Target, the phage tail assembly chaperone-like domain-containing protein of Ketogulonicigenium vulgare: MTVVNIEIRDAAGTVLNRIAVEESDAPQFVPEGGSFAVLGAASAAMDGLRAERDRRLAASDRYVLPDYPQSDEARVAWLAYRQALRDLPEATADPAQLVWPAGPG

Starting binder, an 84-residue minibinder: SKKEKVIERLELDLDLYEESFNIAKKKGLPLDVGKIEEVIKKWRELIEEMKDNPDKLEEILEKYKGSVSPFVYSMVKSTMEQIL

Computed backbone of the complex, before any changes:
């Protein structure tokens, strides 16, 4: 099981997109008459995403401490933000074009 | 479009906030439920107006600055800066 970067082309040969997908899933992204090509493994880009996500989780640790002085509505916002960060690797098809969850602070 | 992506992201952020609120309530955290429901209401109003007028996102955000929680304003502004 390997996540790879692929290049998708339409029937005319025009590059439509470059995405990171599990290799076995790649055919389902190809339009009628089009094609795809495997460019290489995507594991390094995903490692970078996970490392930065982990840094952002660590930077927000204090906001989920039980005694951190903040409003209840802000506390819920930090819980939601951190959940978005934890979900991010599974939600991201192209780590290079990733939009990061916005922090509440 | 980039503006549609902003709105889509804001809807996901609100959905996750509501989910996190519900989980925190189930776990017994003592929360000011009325205040949080007010925050959710104003956040949804902001998103709905943006959906109706996607070419005016910055104008609408600034209109809501006094109505939404400061953290909502900060999160929405940061999202717009990142995507737009």
């Amino acid at each position: 099981m390997t996540v790879v970067n692929i290049e998708i082309r339409d029937a005319a040969g025009t590059v439509l997109n470059r995405i990171a997908v599990e290799e076995s899933d790649a055919p389902q992204f190809v339009p009628e008459g089009g094609s795809f090509a495997v460019l290489g493994a995507a594991s390094a880009a995903m490692d970078g995403l996970r490392a930065e996500r982990d840094r952002r989780l660590a930077a927000s640790d204090r906001y989920v401490l039980p005694d951190y002085p903040q409003s209840d509505e802000a506390r819920v916002a930090w819980l939601a933000y951190r959940q978005a960060l934890r979900d991010l690797p599974e939600a991201t098809a192209d780590p290079a074009q990733l939009v990061w969850p916005a922090g509440p602070g | 479009s980039k503006k549609e992506k902003v709105i889509e992201r804001l809807e996901l952020d609100l959905d996750l906030y509501e989910e996190s609120f519900n989980i925190a309530k189930k776990k017994g955290l003592p929360l000011d439920v009325g205040k949080i429901e007010e925050v959710i209401k104003k956040w949804r109003e902001l998103i709905e107006e943006m959906k109706d007028n996607p070419d005016k996102l910055e104008e609408i955000l600034e209109k809501y600055k006094g109505s939404v929680s400061p953290f909502v304003y900060s999160m929405v502004k940061s999202t717009m800066e990142q995507i737009l």

The site on the target has a helical part, running from acidic Asp72 and Glu73 through the small nonpolar Val76, Ala77 and Ala80 to Leu88, and a loop from Gln97 to Pro104. The binder meets it with helices 1, 2 and 4 and a connecting loop. Every structure and binding effect described here comes from computation, not experiment. Each mutant is compared with the parent sequence, the best design up to that point. Substitutions always refer to the binder.

What happens with Tyr17Leu in helix 1 and Met75Ala in helix 4?

Result: Predicted binding is greatly reduced, and the mutant cannot be placed reliably. In the parent, Tyr17 hydrogen-bonds to the backbone of target Glu73 and rests on Val76 and Ala77, while Met75 touches target Ala102 and Pro104. Leucine has no hydroxyl and alanine little reach, so either could be responsible.

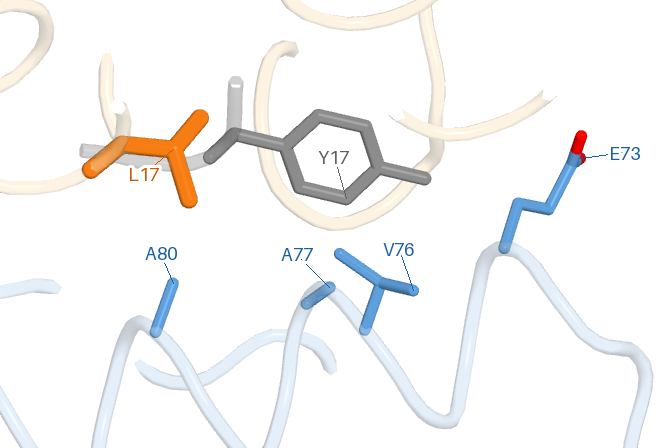
Tyr17Leu beside target Glu73, Val76, Ala77 and Ala80, with the old side chain gray, the new one orange and target residues blue. Dashes in these pictures mark polar contacts in a single prediction; the description keeps to bonds found in a majority of the models.

How does Ser20Asp, in helix 1, affect the complex?

Result: It is predicted to destabilize the complex severely, leaving no dependable binding mode. Ser20 lies against target Ala80, a nonpolar spot where a carboxylate would probably shed water without finding a compensating charge.

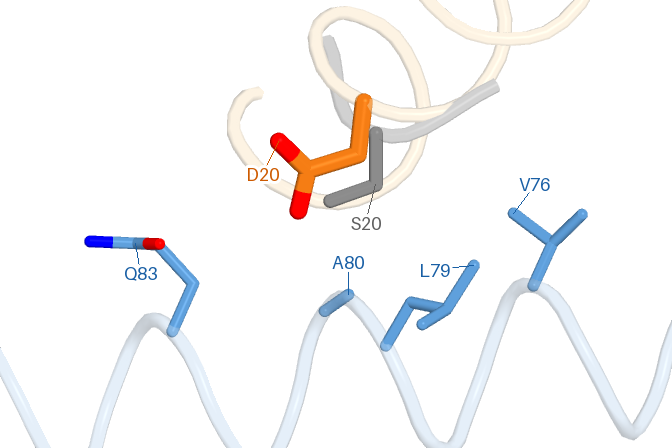
Ser20Asp laid onto the parent's pose, with target Val76, Leu79, Ala80 and Gln83.

What does Ile36Leu do in helix 2?

Result: Predicted affinity decreases. Leucine still touches target Asp72 and Glu73, and binder Ser69 gains a hydrogen bond to Glu73. However, binder Lys35 loses Glu73, and Met75 loses target Ala102 and Pro104. Isoleucine's branching may set how the binder sits across the whole site.

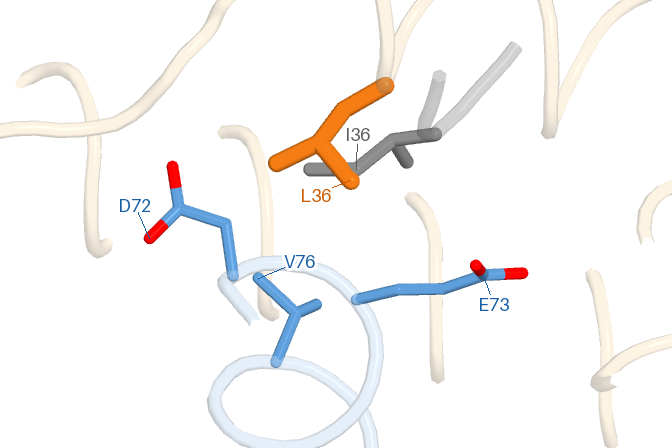
Ile36Leu with target Asp72, Glu73 and Val76.

What is the effect of Phe71Ala in helix 4?

Result: The mutant is expected to be a much weaker binder, with no well-defined placement. Phe71 spans target Glu73, Ala74, Ala77 and Pro104, linking the helical part of the site to the loop. A methyl group is probably too small to fill that space.

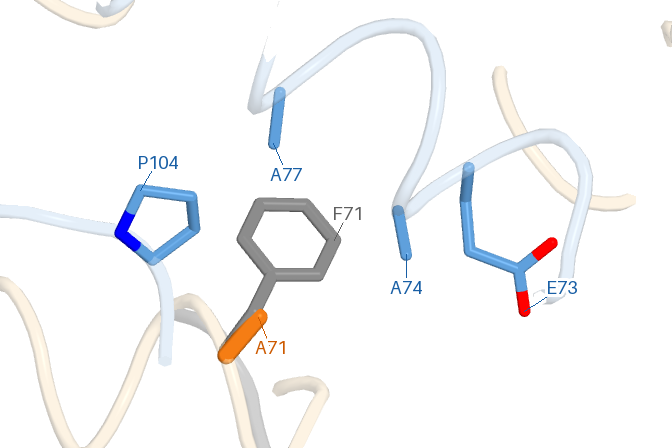
Phe71Ala laid onto the parent's pose, with target Glu73, Ala74, Ala77 and Pro104.

How does the binder respond to Arg9Leu in helix 1?

Result: Predicted binding is far weaker, and the model settles on no reliable complex. Arg9 hydrogen-bonds to the backbone of target Val99. Leucine is shorter and has no side-chain donor, so it plausibly leaves this end of the interface untethered.

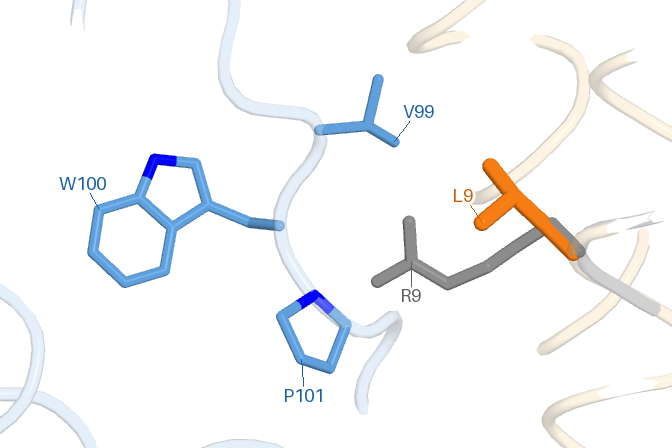
Arg9Leu laid onto the parent's pose, with target Val99, Trp100 and Pro101.

What does Phe71Leu do in helix 4?

Result: Predicted binding is improved. Leucine keeps target Glu73, Ala74 and Pro104 but gives up Ala77. Elsewhere, binder Arg9 reaches target Pro101, Ser20 hydrogen-bonds to the Ala80 backbone, and Ser69 to Glu73. Binder Leu16 loses Ala80, and Lys35 and Ile36 lose Glu73. Leucine may fill the space that alanine could not, while letting the binder settle better than the ring does. This mutant becomes the parent sequence.

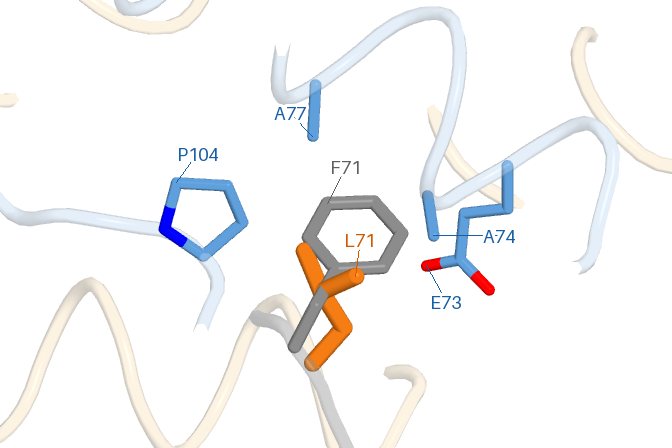
Phe71Leu with target Glu73, Ala74, Ala77 and Pro104.

What happens with Ser20Glu in helix 1 and Ile36His in helix 2?

Result: Predicted affinity decreases sharply, and no credible arrangement emerges. The parent's Ser20 touches target Leu79 and Ala80 and bonds to the Ala80 backbone, while Ile36 touches target Asp72. Glutamate may suit the nonpolar patch as poorly as aspartate, but this pair cannot separate its effect from histidine's.

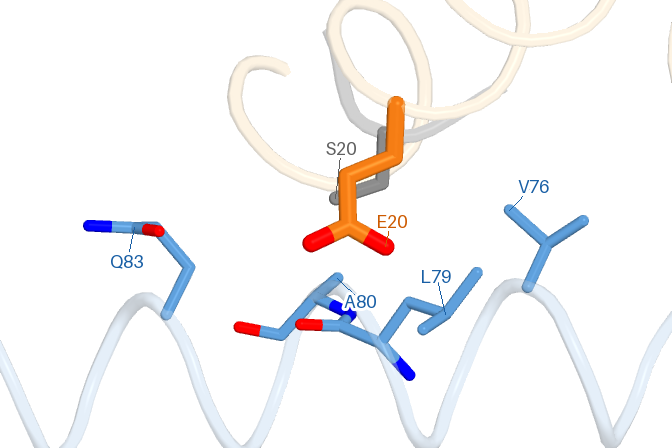
Ser20Glu laid onto the parent's pose, with target Val76, Leu79, Ala80 and Gln83.

How does Arg9Gln, in helix 1, affect the complex?

Result: Predicted binding is much weaker. Arg9 lies against target Val99 and Pro101, whereas glutamine finds no lasting partner. The binder shifts, and its Gln82 loses its packing against target Trp100. Hydrogen-bonding ability alone seems insufficient, suggesting that arginine's length or charge matters.

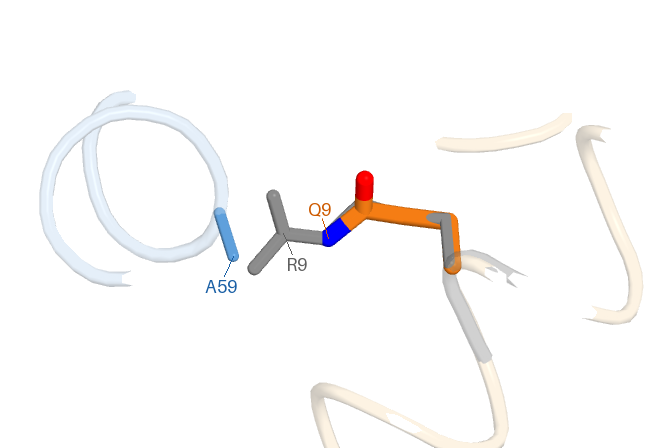
Arg9Gln with the parent binder laid onto the new pose, and target Ala59.

What is the effect of Ile36His alone?

Result: The mutant is expected to be a far weaker binder. Histidine touches more of the target, adding Glu73 and Val76 to Asp72. Yet despite some gains elsewhere, binder Tyr17 loses its bond to the Glu73 backbone and its contact with Ala80, and Leu31 loses Val76. The ring probably disturbs its neighbors, so extra contacts need not mean a better fit.

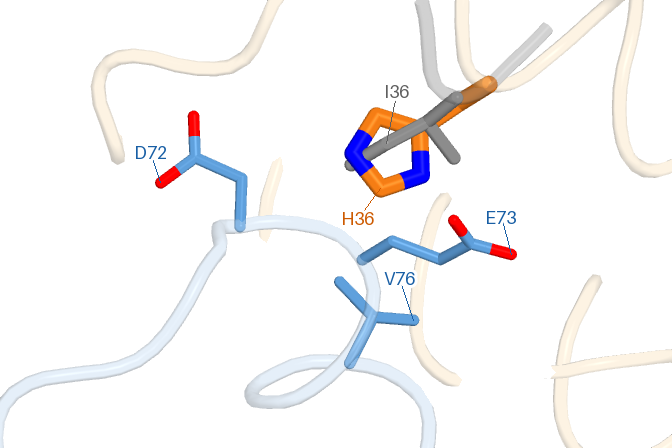
Ile36His with target Asp72, Glu73 and Val76.

What does Asp13Ser do in helix 1?

Result: Predicted binding is essentially unchanged. Neither side chain holds a persistent contact with the target, which may explain the tolerance. Binder Lys5 picks up target Gln97 and Val99, and Met75 picks up Gly103, while Arg9 loses Pro101. The parent sequence keeps Asp13.

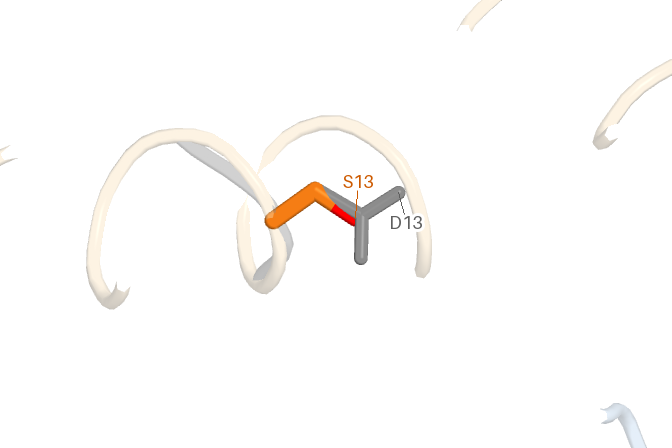
Asp13Ser, with no target residue near enough to be drawn.

How does the binder respond to Ser69Gly, in the loop before helix 4?

Result: Predicted binding is reduced. Glycine removes the hydroxyl that bonds to target Glu73 and may also loosen the loop. Binder Lys35 forms a salt bridge with Glu73, but this and other gains apparently do not compensate, as Tyr17 also loses target Ala80 and Val39 loses Glu73.

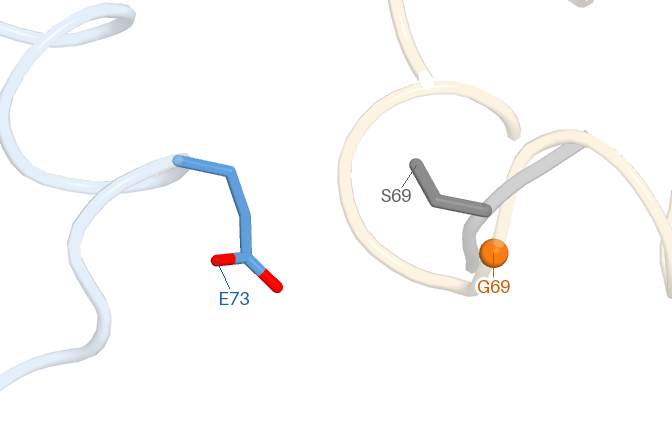
Ser69Gly with target Glu73.

What happens with Ser20Thr and Ile23Lys, both in helix 1?

Result: Predicted affinity increases. Threonine gives up serine's bond to the target Ala80 backbone but touches Val76 as well as Leu79 and Ala80. Binder Leu16 regains Ala80, and Ile36 regains Glu73. The added methyl plausibly suits this nonpolar patch. Position 23 stays clear of the target with either residue, although an indirect contribution cannot be excluded. Both substitutions enter the parent sequence.

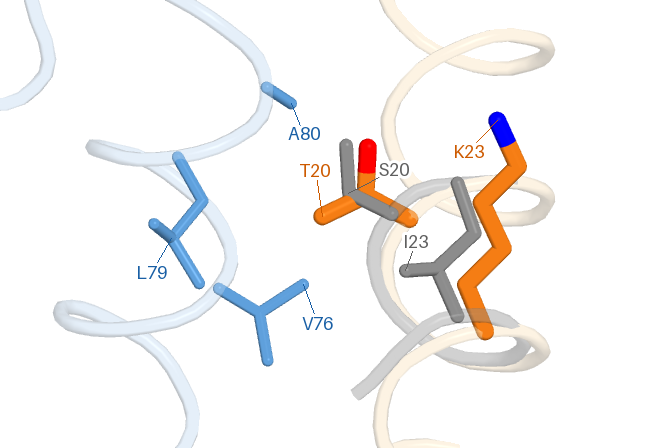
Ser20Thr and Ile23Lys with target Val76, Leu79 and Ala80.

What is the effect of Lys5Thr in helix 1?

Result: There is no appreciable change in predicted binding. Lysine's hydrogen bond to target Gln97 disappears, and threonine only grazes Val99. A bond at the rim of the site is probably worth little because water competes for it. Lys5 stays.

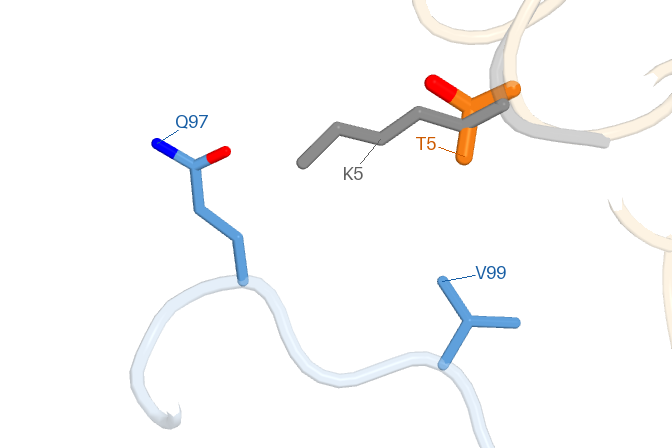
Lys5Thr with target Gln97 and Val99.

How do Asp32Gln, in the loop before helix 2, and Val39Pro, within that helix, affect the complex?

Result: The pair is predicted to destabilize the complex. Position 32 keeps its bond to target Asp72, made through the binder's backbone, and proline touches Glu73 as valine does. Binder Ile36 loses Glu73, while Arg9 and Asp13 gain contacts with the target loop. These changes hardly explain the outcome. Proline may strain helix 2, but neither substitution is tested alone.

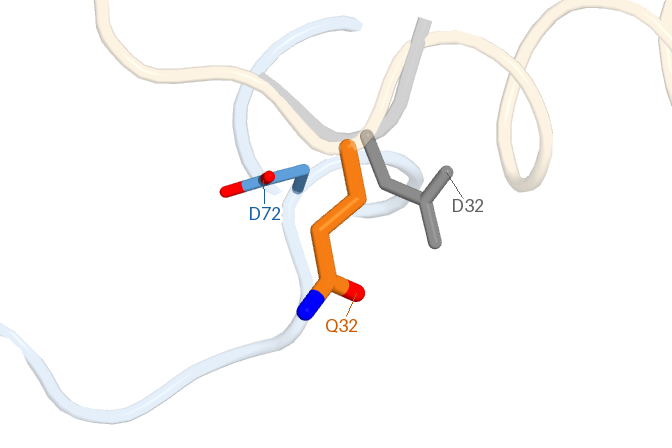
Asp32Gln with target Asp72.

What happens with Leu71Phe and Gln82Arg, both in helix 4?

Result: Predicted binding is greatly reduced. Phenylalanine adds target Ala77 to Glu73 and Pro104, but undoes an earlier favorable substitution. Gln82 lies against target Val99 and Trp100 and bonds to the Trp100 backbone. Arginine loses these contacts and sits near target Arg56, where the positive charges probably repel. Binder Lys5 and Arg9 also lose the target loop. Both substitutions may contribute.

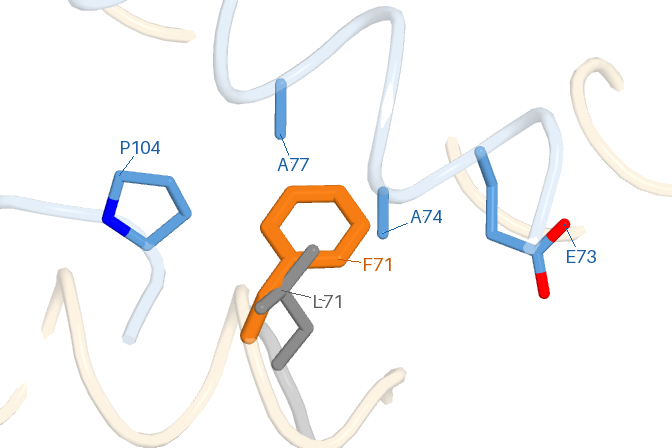
Leu71Phe with target Glu73, Ala74, Ala77 and Pro104.

What does Leu16Met do in helix 1?

Result: Predicted binding is stronger. Methionine covers the same target residues as leucine: Ala80, Gln83 and Ala84. Meanwhile, binder Arg9 gains a hydrogen bond to the backbone of target Val99, and Asp13 gains one to that of Ala102. The flexible, unbranched side chain may fit this shallow surface better and let helix 1 align with the loop. Met16 joins the parent sequence.

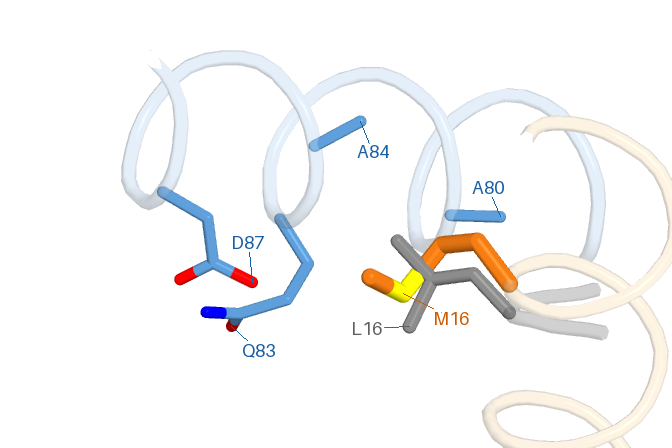
Leu16Met with target Ala80, Gln83, Ala84 and Asp87.

How does the binder respond to Arg9Val in helix 1 and Val72Lys in helix 4?

Result: The mutant is expected to be a weaker binder. Valine still touches target Val99 but loses arginine's backbone bond and Pro101 contact. Binder Lys5 and Asp13 lose their bonds to the loop, and Met16 loses target Ala84. Binder Lys72 forms a salt bridge with target Glu73, which Val72 only brushes. That may soften the loss of arginine, though the two effects cannot be separated.

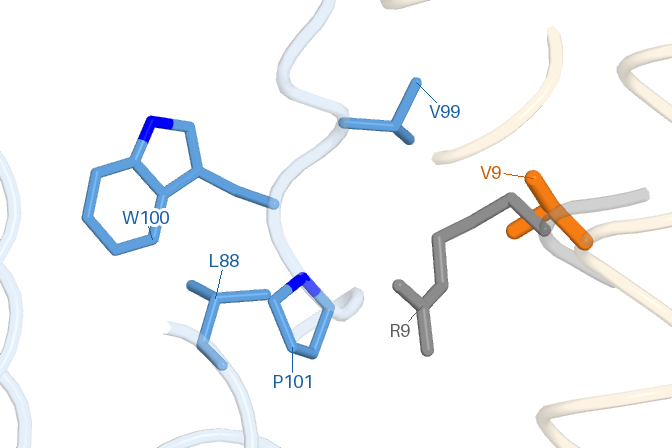
Arg9Val with target Leu88, Val99, Trp100 and Pro101.

What is the effect of Leu31His, in the loop after helix 1?

Result: Predicted affinity decreases steeply. Leucine rests against target Asp72 and Val76, whereas histidine keeps no regular contact and the binder docks differently. A polar ring is probably a poor replacement for an aliphatic side chain beside Val76.

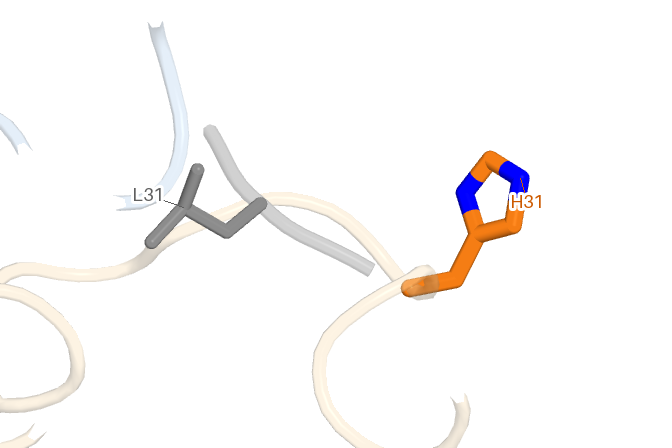
Leu31His with the parent binder laid onto the new pose and no target residue near enough to be drawn.

The best design carries Leu16Met, Ser20Thr, Ile23Lys and Phe71Leu. Its interface is modelled with confidence, and its predicted binding is far stronger than that of the starting binder.

Final sequence: SKKEKVIERLELDLDMYEETFNKAKKKGLPLDVGKIEEVIKKWRELIEEMKDNPDKLEEILEKYKGSVSPLVYSMVKSTMEQIL

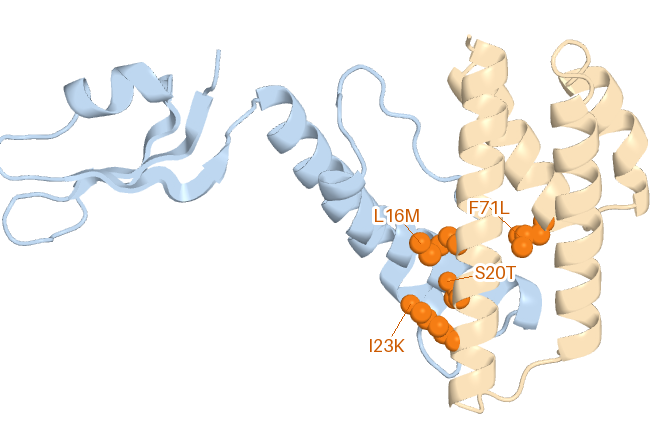
The final complex, with the target pale blue, the binder pale orange and side chains that differ from the start as orange spheres.

Against this target, the predictions favor a binder that holds both parts of the site. The nonpolar surface from target Val76 to Ala84 suits flexible methionine at binder position 16, a small uncharged residue such as threonine at 20, and leucine at 31. Around target Asp72 and Glu73, the favored residues are isoleucine at 36 and serine at 69, with Tyr17 bonding to the backbone. Position 71 bridges to target Pro104 and does best with mid-sized leucine.

On the target loop, the predictions favor long, hydrogen-bonding arginine at binder position 9. The best design also keeps Met75 and Gln82 there, although these, like Tyr17, are changed only in pairs. Positions 5 and 13 tolerate the smaller polar residues tried. The predictions argue against acidic residues at 20, histidine at 31 or 36, alanine at 71 and shorter side chains at 9, and more tentatively against proline in helix 2 and positive charge near target Arg56.